User: I have a target, a TIGR01777 family oxidoreductase from Mucilaginibacter (possibly just one domain of it), and a 75-residue minibinder to improve against it.
Target sequence: MPAQALQKSGGQKKRKQEIIDSRVKSISLIYDSMRTTAHQVKHVVSSSAVGYYGDSGDDILHEETEPGTDFLAECCLLWEQAVDDGVHQGLRVVKLRTGIVLSKNGGALPALALPVKFGLGTALGSGKQWSPWIHIDDAVSVYIYALQNKGLSGAYNMAAPNPVTNNDLTKAVAKQLHRPYWLPHAPAFMLKLILGERSIIALESTRVSSEKITAEGFTFKYTQIDTALTDIYG
Starting binder: MEIEFDLDRLPPALAAAIAEADEEGVYRIEEENNRVIVYPPTDDDDEVVIVVLDPDDDPIGEIIYERLVEALDRE
How does the binder sit on the target?

Advisor: Nothing here has been tested at the bench: the structures and the outcomes alike are model predictions. In the model, the binder's third strand, residues 48 to 54, runs beside the target strand His43 to Ser47 and bonds to it backbone to backbone. The binder's second helix leans on the target helix holding Ile136, Tyr143 and Leu147. Charges frame this greasy core: binder Asp45 and Glu47 face target Lys150, Asp54 and Asp56 face Arg23, and Arg67 pairs with Asp137. This start is the first baseline.

User: Take the loop just after strand 3, where binder Pro55 packs against target Arg23. Before I put p.Pro55Val on the order sheet, tell me: does it hurt predicted binding?

Advisor: No, it is predicted to help, by a plain margin, so Val55 joins the baseline. Val55 makes no steady contact with the target, so the contacts don't explain the gain. Relief from proline's rigidity is one possibility.

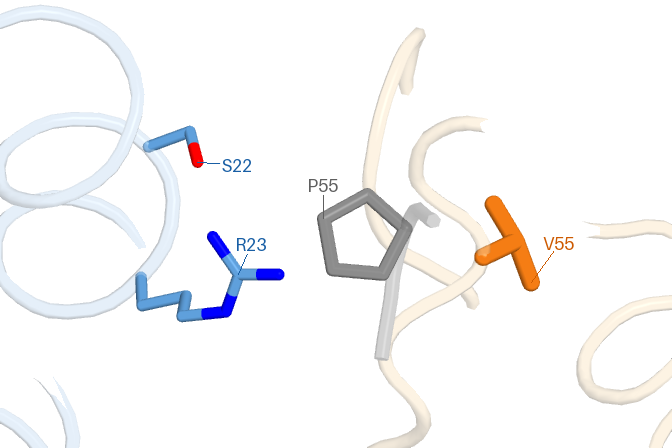
Close-up of p.Pro55Val near target Ser22 and Arg23, with the old side chain gray, the new one orange and the target residues blue. In every panel, a dashed line is a polar contact in that particular model; the text goes by what most predictions agree on, which may be fewer bonds.

User: Next, a pair. Asn34, on strand 2, hydrogen-bonds to target Ser26. Ile50, mid-strand 3, packs on Val41 and pairs by backbone with His43 and Val45. What do p.Asn34Gly and p.Ile50Arg together do to the predicted strength of the complex?

Advisor: They weaken it drastically in the model, and the baseline stands. The binder no longer settles into a trustworthy position, so there are no new contacts to read. A charged arginine replacing a greasy residue beside Val41 is a likely problem, but the glycine came along with it and the blame can't be divided.

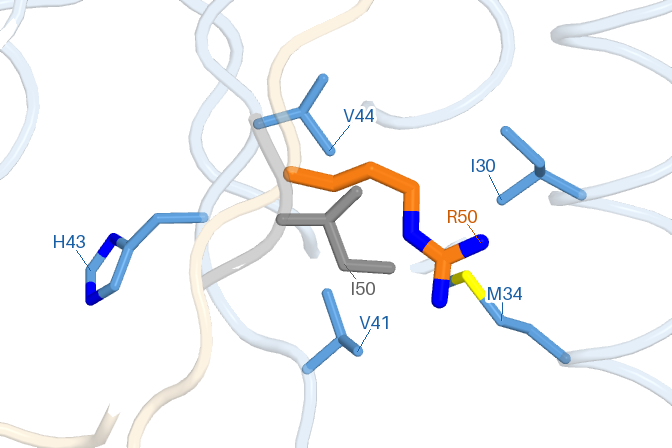
Close-up of p.Ile50Arg, with target Ile30, Met34, Val41, His43 and Val44.

User: Now four edits: p.Ile18His, p.Asp58Tyr, p.Arg67Leu and p.Leu72Met. Ile18, on helix 1, has no steady contact. Asp58, in a loop, hydrogen-bonds to the backbone of Gly107. On helix 2, Arg67 holds a salt bridge with Asp137 and packs on Val140, while Leu72 packs on Leu147. How does this mutant stack up against the baseline on predicted binding?

Advisor: Far behind it, so none of the four is kept. Leu67 packs on Ile136 and Val140 but cannot pair with Asp137. Tyr58 only packs on Gly107, Met72 touches Ile144 and Leu147, and His18 touches nothing steadily. Losing the charge pair at 67 probably costs something, though its share is unknown.

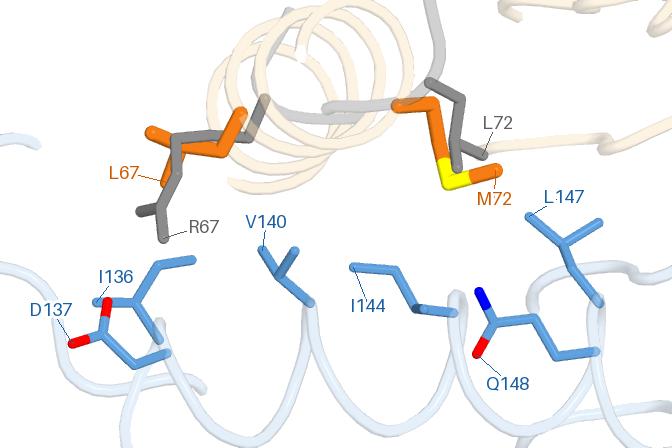
Close-up of p.Arg67Leu and p.Leu72Met, with target Ile136, Asp137, Val140, Ile144, Leu147 and Gln148.

User: Back to strand 3. Val52 packs on target Ser46 and pairs by backbone with Val45 and Ser47. Would p.Val52Ile tighten or loosen the predicted grip?

Advisor: Neither, by the prediction; the two are about level and the baseline keeps Val52. Ile52 holds the backbone pairing and reaches Ile27 and Trp79. The extra greasy surface seems welcome there, yet it buys no clear gain alone.

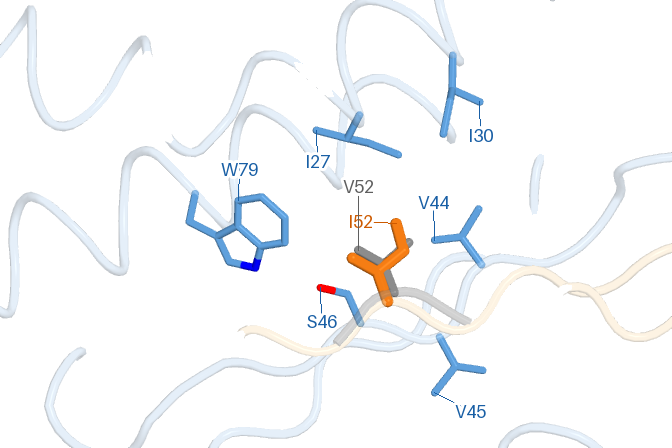
Close-up of p.Val52Ile, with target Ile27, Ile30, Val44, Val45, Ser46 and Trp79.

User: Another pair: p.Asn34Leu and p.Pro41Leu. Asn34 still has its hydrogen bond to Ser26, and Pro41, in the loop after strand 2, touches nothing steadily. Assess whether this mutant is likely to gain or lose affinity.

Advisor: A gain is predicted, and a plain one, so Leu34 and Leu41 both enter the baseline. Leu34 lightly touches Ser26, Ile30 and Trp79; Leu41 grazes His43, Leu147 and Lys150. Val52 now packs on Trp79 as well. Added greasy surface may outweigh the lost hydrogen bond, but the two leucines were never separated.

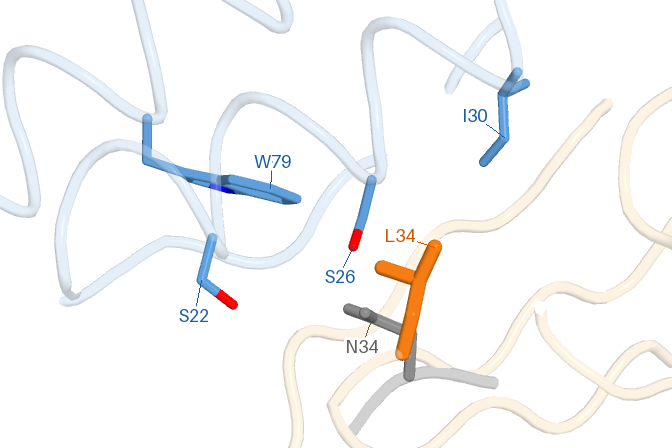
Close-up of p.Asn34Leu, with target Ser22, Ser26, Ile30 and Trp79.

User: Four more: p.Ala15Met, p.Tyr39Lys, p.Asp58Ser and p.Ala71Ile. Ala15, on helix 1, packs on Thr37. Tyr39, on strand 2, packs on Leu147. Asp58 lightly touches Gly107, and Ala71, on helix 2, lightly touches Ile144. If you tried them together, what would you anticipate for binding?

Advisor: Essentially no predicted change, so the baseline stays put. Met15 reaches Ser33 and Met34 as well as Thr37, and Ile71 adds a light touch on Val140. Lys39 and Ser58, however, make no steady contact. Greasy gains and losses elsewhere may simply cancel.

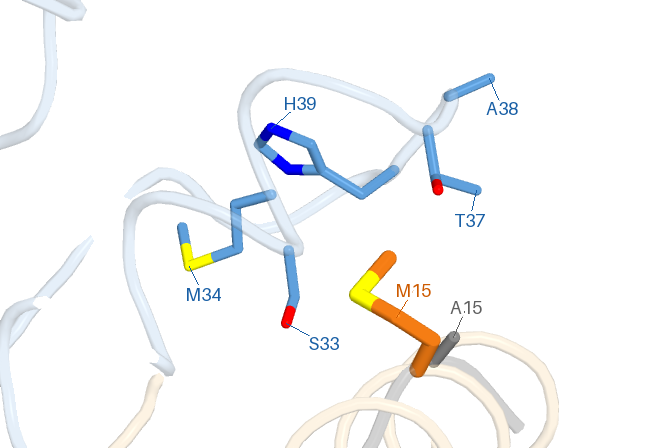
Close-up of p.Ala15Met, with target Ser33, Met34, Thr37, Ala38 and His39.

User: Leu53, near the end of strand 3, packs on target Tyr143. Before I put p.Leu53Phe on the order sheet, does it hurt predicted binding?

Advisor: No, it is predicted to be neutral, and Leu53 remains in the baseline. Phe53 packs on the same Tyr143. Nearby, Val51 gains Val45 while Ile63 loses Asn105. An aromatic ring and a leucine both seem to suit this greasy contact.

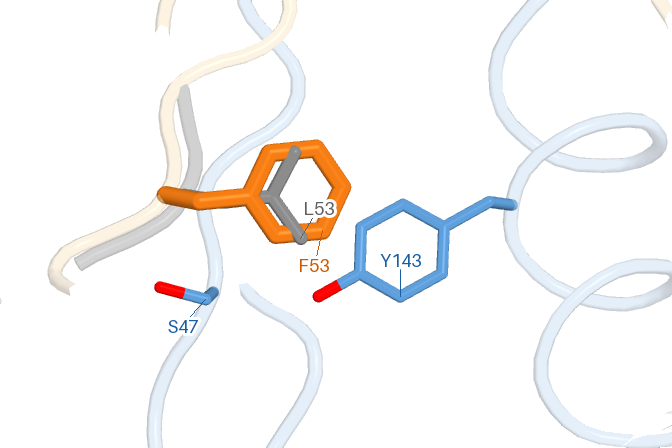
Close-up of p.Leu53Phe, with target Ser47 and Tyr143.

User: What about p.Val48Gln with p.Val52Ile? Val48 opens strand 3, packing on Gln40 and Val41 and pairing by backbone with Gln40, Lys42 and His43. Val52 packs on Trp79 and pairs with Val45 and Ser47. What do the two edits do to the predicted strength of the complex?

Advisor: Nothing notable in the model, so neither is adopted. Gln48 keeps its packing but loses the backbone bond to His43. Ile52 touches Ile27, Ile30, Ser46 and Trp79. Glutamine is polar but uncharged, which may be why it is tolerated beside Gln40.

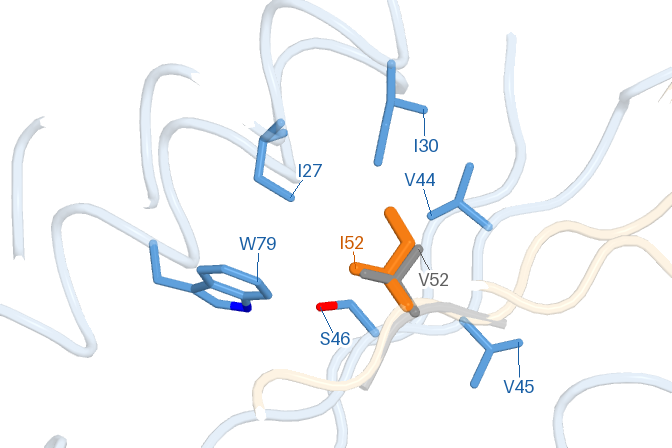
Close-up of p.Val52Ile, made alongside p.Val48Gln, with target Ile27, Ile30, Val44, Val45, Ser46 and Trp79.

User: Four edits at once: p.Val36Ala, p.Glu47Thr, p.Val49Thr and p.Ile60Gln. Val36, on strand 2, brushes Ile30. Glu47, in the loop before strand 3, packs on Lys42 and His43, hydrogen-bonds to His43 and salt-bridges Lys150. Val49 packs on His43 and Leu147. Ile60, on helix 2, packs on Val101, Gly106 and Gly107. How does the mutant compare with the baseline on predicted binding?

Advisor: Roughly level, so the baseline is unchanged. Thr47 loses the salt bridge but keeps the bond to His43, and Ala36 touches nothing steadily. Thr49 keeps its packing and bonds to the backbone of Leu147, while Gln60 bonds to the backbones of Gly99 and Val101. New polar bonds may offset what was lost.

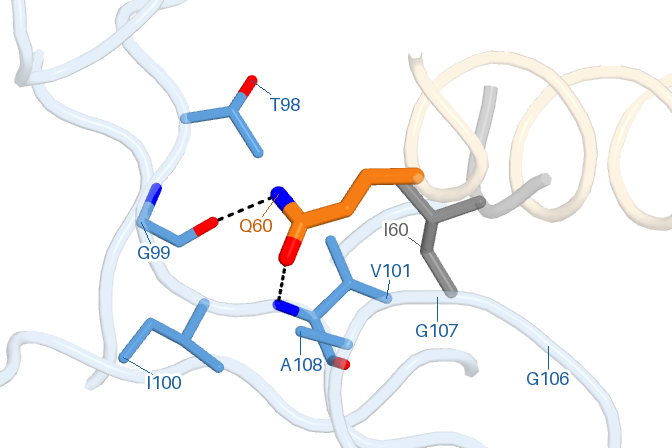
Close-up of p.Ile60Gln, with target Thr98, Gly99, Ile100, Val101, Gly106, Gly107 and Ala108.

User: Consider p.Ala15Arg, p.Glu47Asp, p.Val52Ile and p.Leu68Ile. Ala15 packs on Thr37; Glu47 has its His43 and Lys150 contacts; Val52 packs on Trp79 and holds its backbone pairing; Leu68, on helix 2, packs on Val140, Tyr143 and Ile144. Would the set tighten or loosen the predicted grip?

Advisor: Tighten it, plainly, according to the model; all four edits enter the baseline. Ile52 now packs on Ile27, Ile30, Val44, Ser46 and Trp79. Asp47 keeps every contact glutamate had, Arg15 still packs on Thr37, and Ile68 keeps only Tyr143. The fuller greasy contact at 52 may contribute, but that edit alone was neutral earlier, so the credit stays with the group.

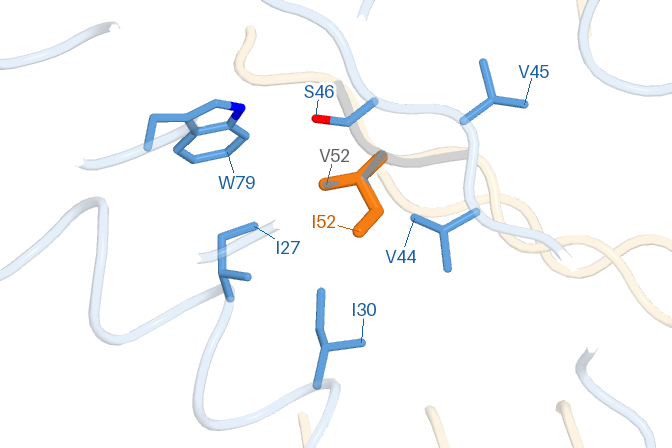
Close-up of p.Val52Ile within the four-edit mutant, with target Ile27, Ile30, Val44, Val45, Ser46 and Trp79.

User: Try p.Val48Glu with p.Leu53Phe. Val48 packs on Gln40 and Val41 with its three backbone partners, and Leu53 packs on Tyr143. Is affinity likely to be gained or lost?

Advisor: A loss is predicted, a plain one, and the baseline holds. Glu48 and Phe53 keep their predecessors' contacts; only Ile52's touch on Val44 disappears. Phe53 was neutral alone on an earlier baseline, so suspicion leans toward a negative charge beside Val41, without proof.

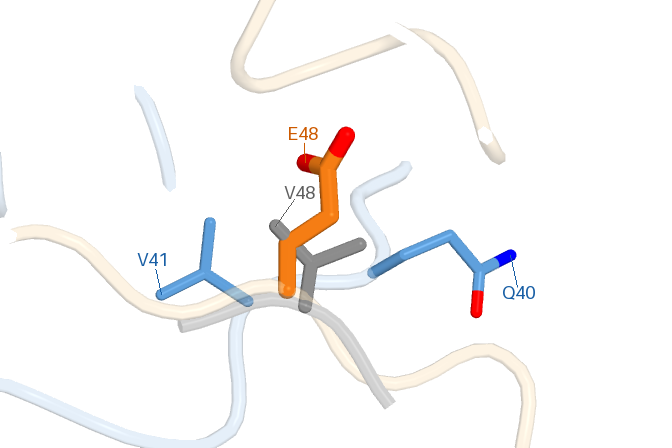
Close-up of p.Val48Glu, with target Gln40 and Val41.

User: Now p.Ile50Trp and p.Leu53Ile. Ile50 packs on Val41 and pairs with His43 and Val45; Leu53 packs on Tyr143. If you tried both, what would you anticipate for binding?

Advisor: A decline, plain in the prediction, so both are dropped. Trp50 actually gains Ile30 and Met34 and keeps its pairing, and Ile53 still meets Tyr143. But Leu7 loses Lys25 and Leu29, and Ile18 loses Val41. The bulk of tryptophan may be disturbing its neighbors, though the pair was not split.

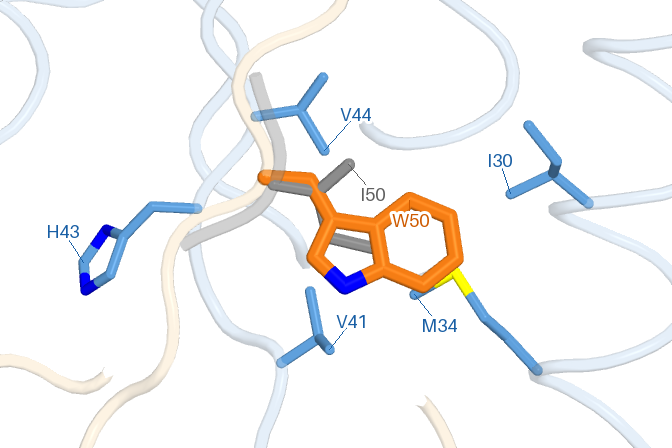
Close-up of p.Ile50Trp, with target Ile30, Met34, Val41, His43 and Val44.

User: Four again: p.Phe5Val, p.Pro11Phe, p.Asp45His and p.Ile68Tyr. Phe5, in the N-terminal loop, packs on Ser22. Pro11, on helix 1, lightly touches Leu29 and Ser33. Asp45 salt-bridges Lys150, and Ile68 packs on Tyr143. Before this goes on the order sheet, does it hurt predicted binding?

Advisor: Yes, severely, and the baseline stays. The model finds no dependable placement for this mutant, so no new contacts can be described. Nor can the contacts say which of the four is at fault.

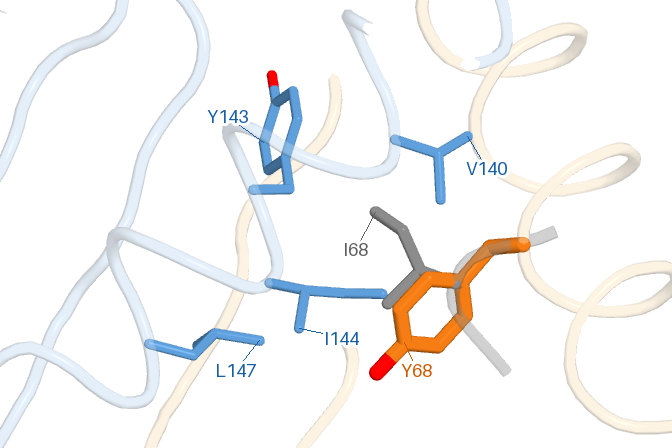
Close-up of p.Ile68Tyr, with target Val140, Tyr143, Ile144 and Leu147.

User: What do p.Glu2Asp, p.Asp43Pro, p.Val51Ile and p.Ala71Gly do to the predicted strength? Glu2, near the N-terminus, touches nothing steadily. Asp43, in the loop before strand 3, salt-bridges Lys150. Val51 packs on Tyr143, and Ala71 on Ile144.

Advisor: They weaken it plainly in the model, so the baseline is untouched. Pro43 and Gly71 make no steady contact, Ile51 keeps Tyr143, and Asp2 is as idle as Glu2. Leu41 gains Leu147. The lost charge pair and the lost helix contact could both matter; nothing here separates them.

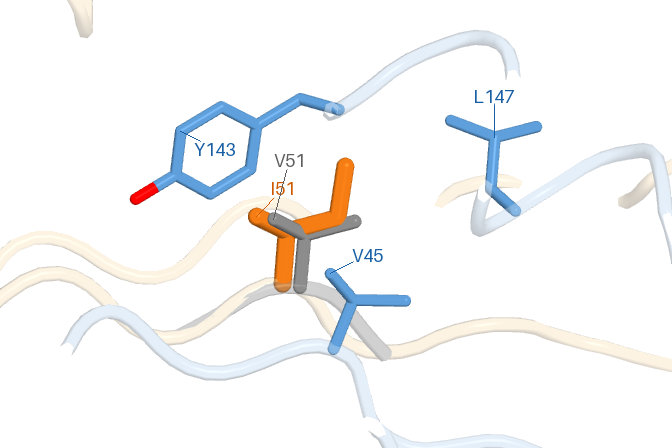
Close-up of p.Val51Ile, with target Val45, Tyr143 and Leu147.

User: How about p.Asp45Gly with p.Val48Gln? Asp45 salt-bridges Lys150, while Val48 packs on Gln40 and Val41 and pairs with Gln40, Lys42 and His43. How does that compare with the baseline on predicted binding?

Advisor: About level, so the baseline remains. Gln48 keeps all of valine's contacts, and Gly45 only grazes Gln40. Asp43 loses its salt bridge too, and Asp47 loses its packing on Lys42 and His43, while the backbone of Asp46 bonds to Lys42. The acidic cluster may have charge to spare, which also weakens the case against losing Asp43's salt bridge alone.

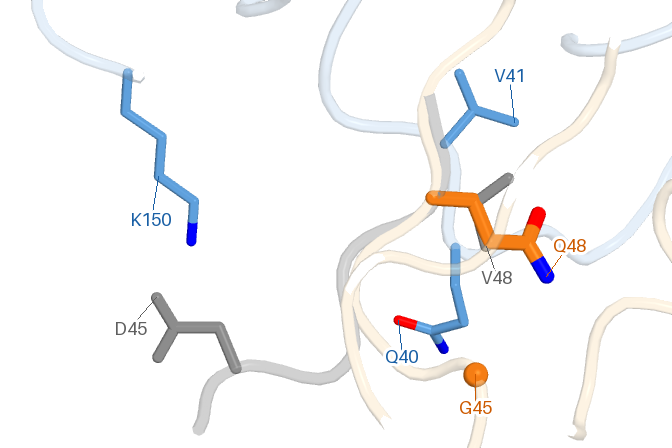
Close-up of p.Val48Gln and p.Asp45Gly, with target Gln40, Val41 and Lys150.

User: Next, p.Val49Pro and p.Ile63Glu. Val49, in strand 3, packs on His43 and Leu147; Ile63, on helix 2, packs on Asn105 and Ile136. Tighter or looser, by prediction?

Advisor: Looser, by a plain margin, so neither is kept. Pro49 retains only Leu147. Glu63 hydrogen-bonds to Ser103 and still packs on Ile136, but Tyr39 loses Leu147 and Asp43 loses Lys150. Proline generally fits poorly within a strand, which may be part of it.

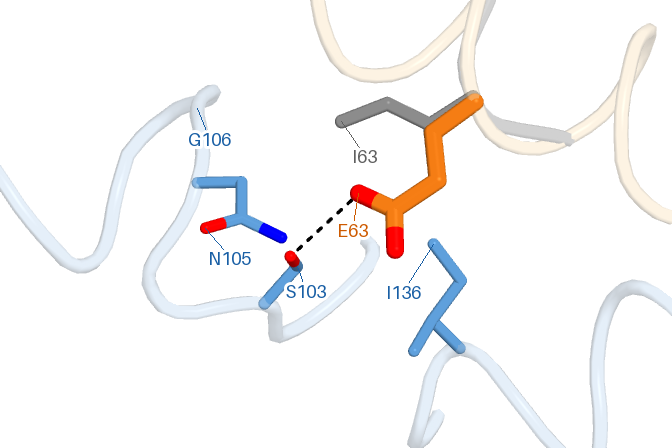
Close-up of p.Ile63Glu, with target Ser103, Asn105, Gly106 and Ile136.

User: And p.Ile64Val? Ile64, on helix 2, packs on Val101, Ile136 and Tyr143. Assess whether it gains or loses affinity.

Advisor: Likely neither; predicted affinity holds, and Ile64 stays. Val64 keeps Ile136 and Tyr143 but no longer reaches Val101. The smaller greasy side chain seems sufficient.

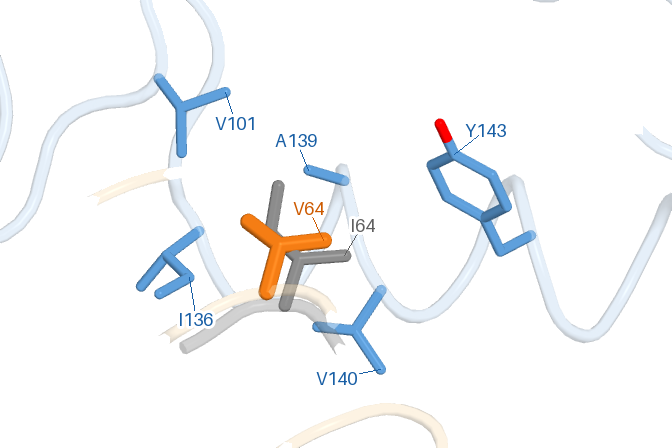
Close-up of p.Ile64Val, with target Val101, Ile136, Ala139, Val140 and Tyr143.

User: So which design comes out best?

Advisor: The baseline as it now stands, carrying p.Pro55Val, p.Asn34Leu, p.Pro41Leu, p.Ala15Arg, p.Glu47Asp, p.Val52Ile and p.Leu68Ile. It is predicted to be far better than the start, with a confident modelled interface.
Best design: MEIEFDLDRLPPALRAAIAEADEEGVYRIEEENLRVIVYPLTDDDDDVVIVILDVDDDPIGEIIYERIVEALDRE

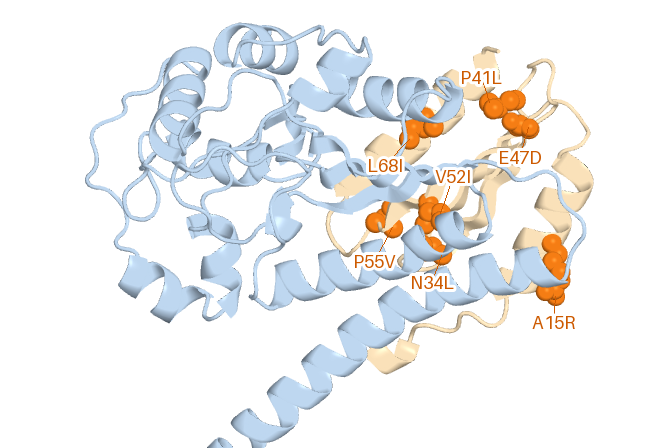
The whole complex, target pale blue and binder pale orange, with the side chains that differ from the start as orange spheres.

User: What does this target want from a binder?

Advisor: The predictions favor a greasy strand laid along target His43 to Ser47. At 50, keep isoleucine: the mutants with arginine or tryptophan there both fell back, though each had a partner edit. At 52, valine and isoleucine both serve. At 48, valine or glutamine is tolerated, while glutamate appeared in a losing pair. At 49, valine or threonine looks safer than proline.

On helix 2, they favor greasy side chains at 63, 64, 68 and 72, facing Ile136, Tyr143, Ile144 and Leu147. Position 64 accepts valine, and 60 tolerated glutamine within a group. Keep Arg67 opposite Asp137, since the mutant that lost it fell far behind, albeit with three other changes.

Acids at 43, 45 and 47 suit Lys150, but no single one looks proven essential. Asp54 and Asp56 suit Arg23 in the model, though neither was varied. Around the edges, leucines at 34 and 41 came with a gain as a pair, and valine for proline at 55 gained alone, for reasons the contacts don't show.

What to avoid, on this evidence, is charge or excess bulk in the middle of the strand, proline within it, and giving up Arg67's charge. Most of these warnings come from combined edits, so single changes would be the way to test them.